# Nanobody variants against H/ACA ribonucleoprotein complex subunit 2

A glutamate sits on one helix of our target, a charged side chain with a proline and a methionine about a turn away. The target is H/ACA ribonucleoprotein complex subunit 2 from Tubulinosematidae, and the binder is a 118-residue nanobody. Every structure and binding verdict here is a prediction from a modelled interface, not a measurement.

Target sequence: MTTSSIDPRATPLASEDQCSQLYTKIKILRNAKNVRIGINEVTKVLNDGKAQLVAIAADIVPFEIIQTLPMICEDKNVSFIFCRSSAALGNATGVNRASACVIFYTNDNEYKRNDKIIKDLKLTLG

Starting nanobody: QVQLVESGGGLVQAGGSLRLSCVVSGSVSFIYTMGWYRQAPGKQRELVAAIKYVGSTEYVDSVKGRFTISKDNAKKTVYLQMNSLKPEDTADYFCNLKRMFDPSYEVWGQGTQVTVSS

In silico complex, binder last:
Amino acid sequence: MTTSSIDPRATPLASEDQCSQLYTKIKILRNAKNVRIGINEVTKVLNDGKAQLVAIAADIVPFEIIQTLPMICEDKNVSFIFCRSSAALGNATGVNRASACVIFYTNDNEYKRNDKIIKDLKLTLG
Amino acid sequence: QVQLVESGGGLVQAGGSLRLSCVVSGSVSFIYTMGWYRQAPGKQRELVAAIKYVGSTEYVDSVKGRFTISKDNAKKTVYLQMNSLKPEDTADYFCNLKRMFDPSYEVWGQGTQVTVSS
């Protein structure tokens, strides 16, 4: 059991299969201007108005570190989902450390294929 | 494919209680929300109560304190407990399932009639 202590407030929570698909899409998009990592960068992009989806690691302790992200997402009308492992999230982004959150956002006129990848990911998740 | 089957409707006197059930059949691989809607003759279908897969609930003001939505994940069933029923609650009641990130994708049940006599 890798996450027996996931905080009940970490909802909605992606299944293991959904997390795998999430991490795959991060790996595809990490070299493009469609993904930012970390609480500070995610908050900046949320205020930008181009945010499409925020993935938040459910195993962050204490939960209070990430607890404002769902509130900001709801306030900005941005989709969010909890994933199961900050270590896996960090690995997917290529930063060689655990990451608390990742944001997917669209770029005008740069990578239209990448916008479709984000849309398809959202349909896979929910 | 996903199907919703309602049950529990009927005729009840004002002040009475009724419990509606909605069973989800089929495999669902996406995150979704569920709710109960109602439609009285000549009126638009309106939300009555919704429960998100995380357990939070919403109610239309006219039923707050009287109706309770709940779910049993093991039975894939969503319930609407309707207490202190009024003639104004008379309507067809429909169970609804929506994708969380694309609510334009919906599944509806066939409906169950609730009639509240005075």

Numbering runs sequentially along each chain, without an antibody scheme. Each round mutates the working design, the best so far. Initially that is the starting nanobody, which cannot be placed reliably on the target.

## Round 1: I31S/R99Y

Under I31S/R99Y, interaction with the target is predicted to be essentially unaffected. CDR1 gains a small polar residue and CDR3 trades a charge for a ring, but the placement stays uncertain. Neither mutation is kept.

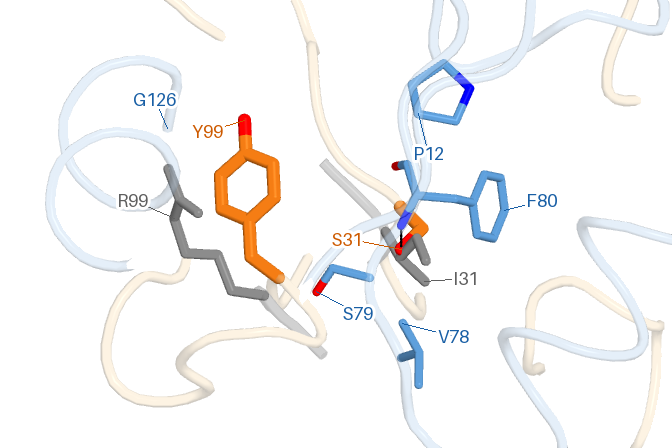
I31S/R99Y near target P12, S79 and F80, with the old binder overlaid on the new pose, old side chains gray, new ones orange and target residues blue. Here and below, any dashes link polar atoms that lie close in one sampled model; only those that persist from model to model count as bonds in the text.

## Round 2: V54F

The binder is changed by V54F, and predicted binding suffers. A large aromatic replaces a compact CDR2 side chain. Neither version docks convincingly, so contacts cannot explain the decline, and valine stays.

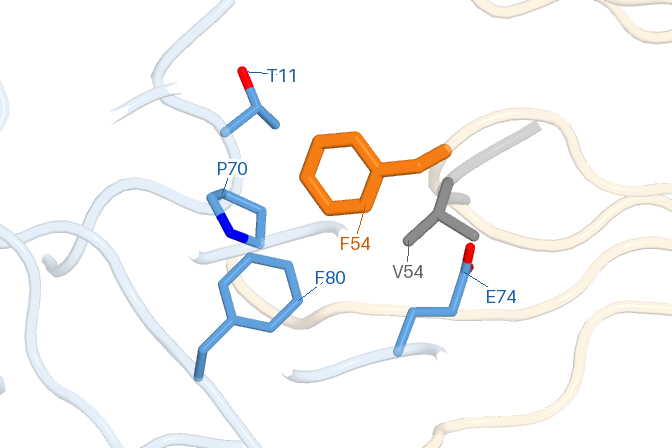
V54F near target P70, E74 and F80, with the old binder overlaid on the new pose.

## Round 3: F30Y/Y53R

The F30Y/Y53R variant may well bind less tightly than the working design, according to the model. It adds a hydroxyl in CDR1 and a positive charge in CDR2. There is still no dependable interface to interpret, and both are dropped.

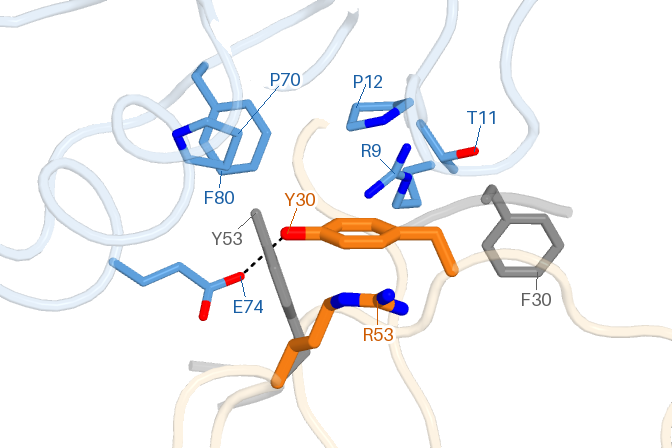
F30Y/Y53R near target T11, P12 and E74, with the old binder overlaid on the new pose.

## Round 4: Y32K

As for Y32K, the binder ends up with better predicted binding. It now takes a credible pose, with K32 in CDR1 hydrogen bonding to target N77. A flexible lysine may reach this polar loop residue more easily than a rigid ring can. Y32K enters the working design.

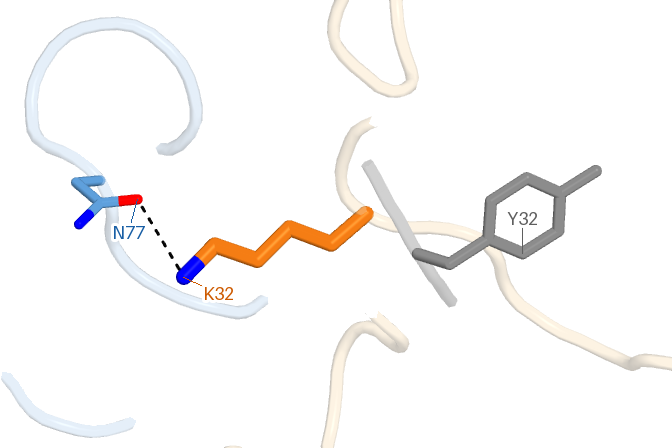
Y32K beside target N77, with the old binder overlaid on the new pose.

## Round 5: F101W

With F101W, the modelled interaction is strongly disfavoured. In CDR3, F101 nestles against target L53, S79, F80, I81, K122, L125 and G126, and makes a backbone-to-backbone hydrogen bond with G126. With tryptophan the pose becomes unreliable, perhaps because the double ring is too large for this mostly hydrophobic pocket. F101 stays.

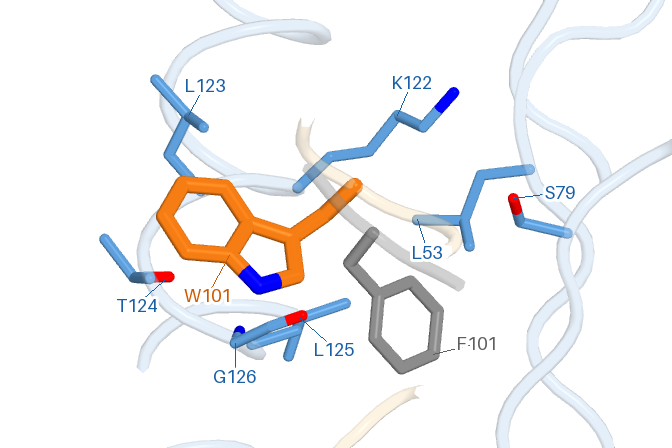
F101W overlaid on the earlier pose, among target L53, K122, L125 and G126.

## Round 6: G55E

Changing the binder by G55E impairs predicted binding. The backbone of G55, in CDR2, hydrogen bonds to target E74. Glutamate holds no lasting contact, and neighbouring binder S56 loses both its backbone and side-chain bonds to E74. Charge repulsion or the loss of glycine's flexibility could be responsible. Glycine is retained.

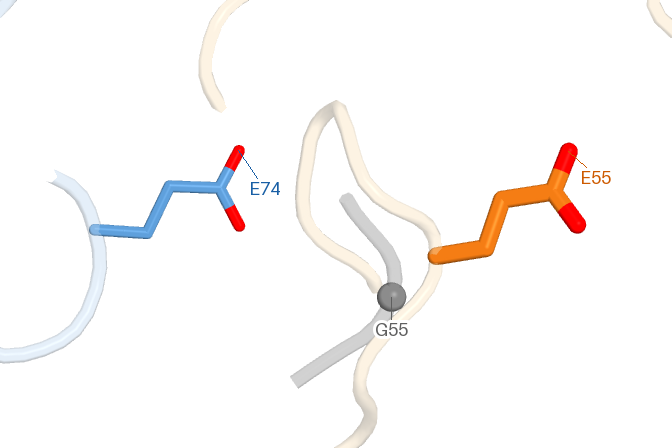
G55E beside target E74.

## Round 7: S56Y/D102I

The S56Y/D102I variant is expected to bind less tightly than the working design. Beforehand, binder S56 hydrogen bonds to target E74, and D102 in CDR3 rests against target L123. Afterwards, the placement is doubtful. Losing serine's bonds is a plausible cause, but either mutation could be at fault, and neither is kept.

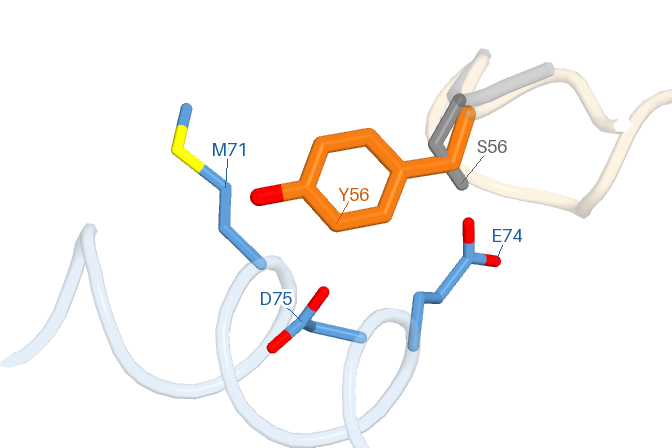
S56Y near target M71, E74 and D75.

## Round 8: F101I

As for F101I, the binder ends up binding far worse in the model. Phenylalanine's contacts between the target's strands and C-terminus give way to an uncertain pose. Isoleucine is also hydrophobic, so greasiness alone seems insufficient here. The mutation is discarded.

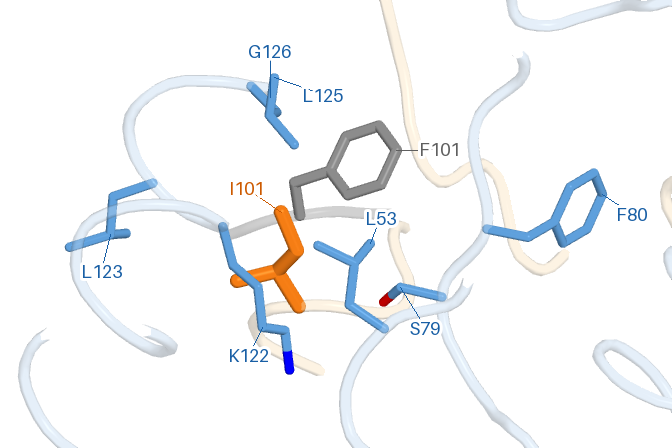
F101I among target L53, F80, K122 and L125.

## Round 9: F101V

Under F101V, interaction is predicted to be heavily disfavoured. Again the binder has no reliable placement, and valine probably cannot span the space between target L53, I81 and L125. Alongside tryptophan and isoleucine, this suggests a pocket matched to a single flat ring. F101 remains.

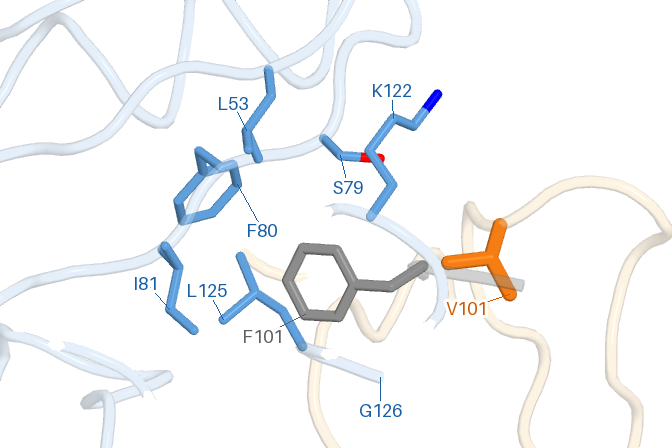
F101V among target L53, I81, K122 and L125.

## Round 10: V54L

The binder takes V54L, and predicted binding improves. Leucine keeps valine's contacts with target P70, E74 and F80, including the backbone hydrogen bond to E74, and also reaches M71. Elsewhere, binder K32 now lies against target N77 and bonds to its backbone, while binder F101 loses its bond to target G126.

Leucine's extra reach probably covers more of this hydrophobic patch. Size alone is an unlikely explanation, since phenylalanine fares worse than valine in the starting background. V54L is carried forward.

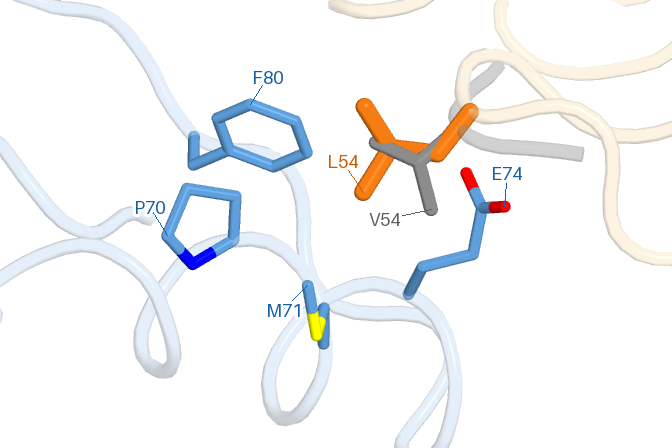
V54L with target P70, M71, E74 and F80.

## Round 11: M100E

Taken alone, M100E may well bind less tightly than the working design, by prediction. M100 in CDR3 lies against target S79 and hydrogen bonds to it through its own backbone. Glutamate still touches S79 but bonds through its side chain instead. Binder K32 loses its packing and backbone bond at target N77, and binder D102 leaves target L123. The charge appears to unsettle neighbouring contacts, and methionine stays.

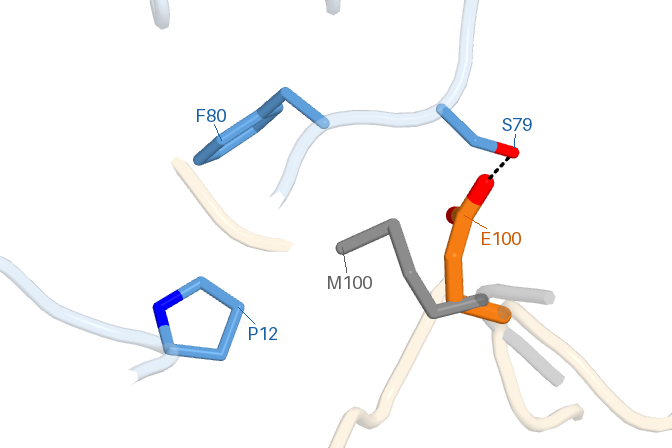
M100E near target P12, S79 and F80.

## Round 12: K52N/F101E

With K52N/F101E, the binder ends up with weaker predicted binding. K52 in CDR2 lies along target E74 and bonds to its backbone, whereas the shorter asparagine only grazes it. Binder E101 gives up the pocket and just brushes target K122.

The pose shifts: binder K32 loses contacts with target N77, and binder F30 moves from target P12 to L53, S79 and K122. That ring may partly substitute for F101, which could explain a milder loss than with its other replacements. Both mutations are dropped.

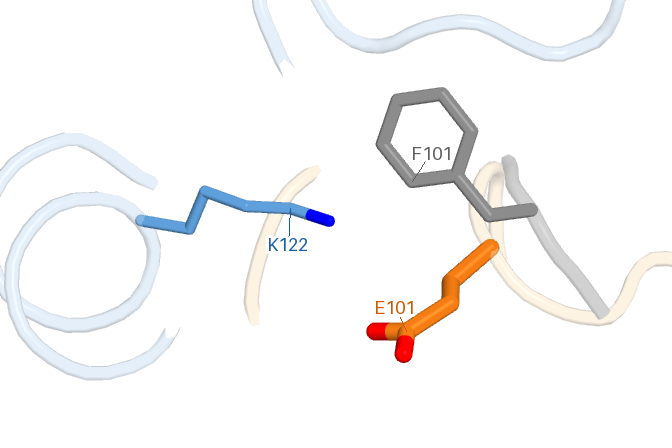
F101E near target K122, with the old binder overlaid on the new pose.

## Round 13: L54N

Under L54N, the computed interaction is sharply disfavoured. Leucine covers target P70, M71, E74 and F80, but with asparagine no trustworthy pose remains. The two are similar in size, which points to polarity as the problem. Leucine is retained.

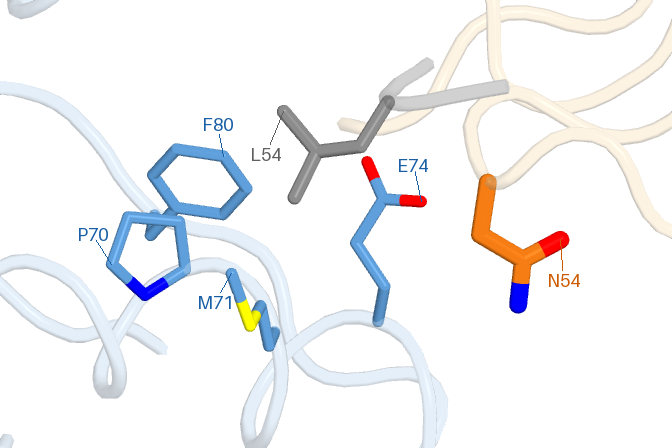
L54N with target P70, M71, E74 and F80.

## Round 14: F30I/D102N

The binder is changed by F30I/D102N, and stronger predicted binding follows. In CDR1, I30 touches target P12 as phenylalanine does. In CDR3, N102 stays against target L123 and adds hydrogen bonds to the backbone of K122 and G126. Binder Y105 also gains contact with target L123, although binder S56 loses its backbone bond to target E74.

Asparagine can donate hydrogen bonds to carbonyls where aspartate cannot, an attractive explanation, but neither mutation is tested alone. Both join the working design.

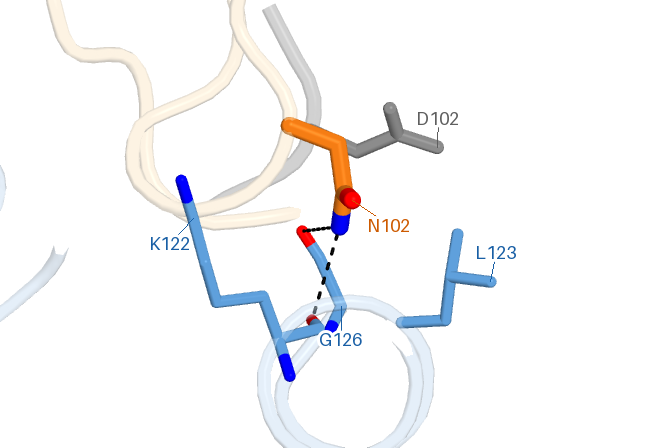
D102N with target K122, L123 and G126.

## Round 15: M100Y/N102W

The M100Y/N102W variant is expected to bind far less tightly than the working design. Binder M100 contacts target S79 and F80, while binder N102 bonds to the target's C-terminal backbone. With large aromatics at both positions, the docking becomes uncertain. Crowding or loss of the amide's bonds could explain it. Neither is kept.

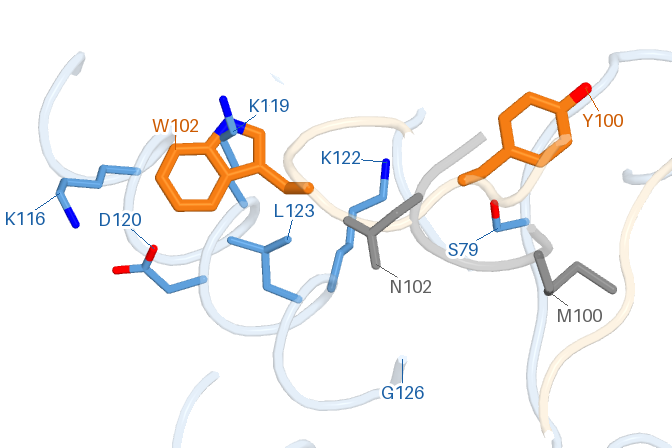
M100Y/N102W overlaid on the earlier pose, near target S79, K122, L123 and G126.

## Round 16: I30P/L54K

As for I30P/L54K, the binder ends up binding worse in the prediction. Proline still touches target P12, which binder M100 now reaches too. Lysine keeps leucine's contacts with target P70, E74 and F80 and adds hydrogen bonds to R9 and T11, but loses M71. Those bonds may not repay partly burying a charge, or proline may strain CDR1. The pair is set aside.

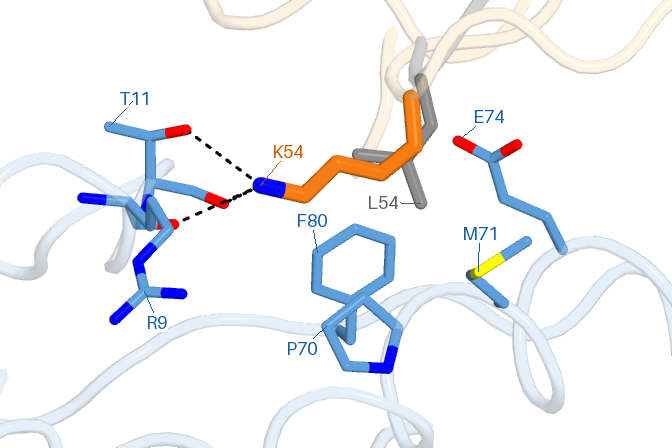
L54K with target R9, T11, P70, M71, E74 and F80.

## The resulting design and what the target wants

The best design carries F30I/Y32K/V54L/D102N. Its predicted binding is far better than the start's, though confidence in the modelled interface is only moderate.

Final nanobody: QVQLVESGGGLVQAGGSLRLSCVVSGSVSIIKTMGWYRQAPGKQRELVAAIKYLGSTEYVDSVKGRFTISKDNAKKTVYLQMNSLKPEDTADYFCNLKRMFNPSYEVWGQGTQVTVSS

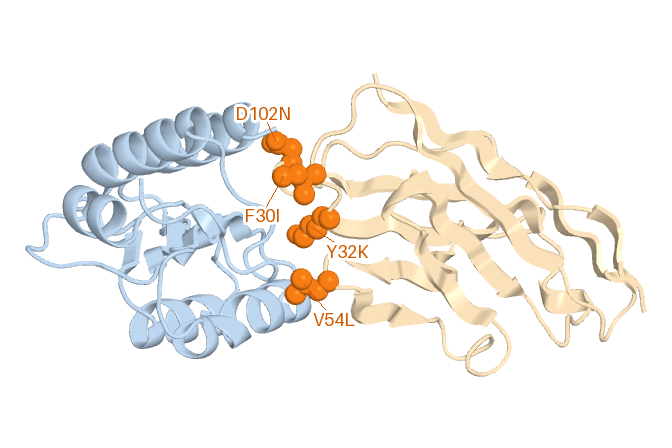
The final complex, with the target pale blue, the binder pale orange and side chains that differ from the start as orange spheres.

The predictions favour two well-fitted hydrophobic side chains on the binder: phenylalanine at 101, among target L53, I81 and L125, and leucine at 54, over target P70, M71 and F80. Around target E74, they favour keeping the hydrogen-bonding CDR2 loop with K52, Y53, G55 and S56.

At the edges, they favour hydrogen-bond donors: binder K32 for target N77, and binder N102, introduced together with I30, for the target's C-terminal backbone. Binder I30, M100 and Y105 add nonpolar contact with target P12, F80 and L123 respectively.

The predictions argue against resizing F101, placing a polar or aromatic residue at binder position 54, putting glutamate at 55 or 100, or flanking F101 with two large rings.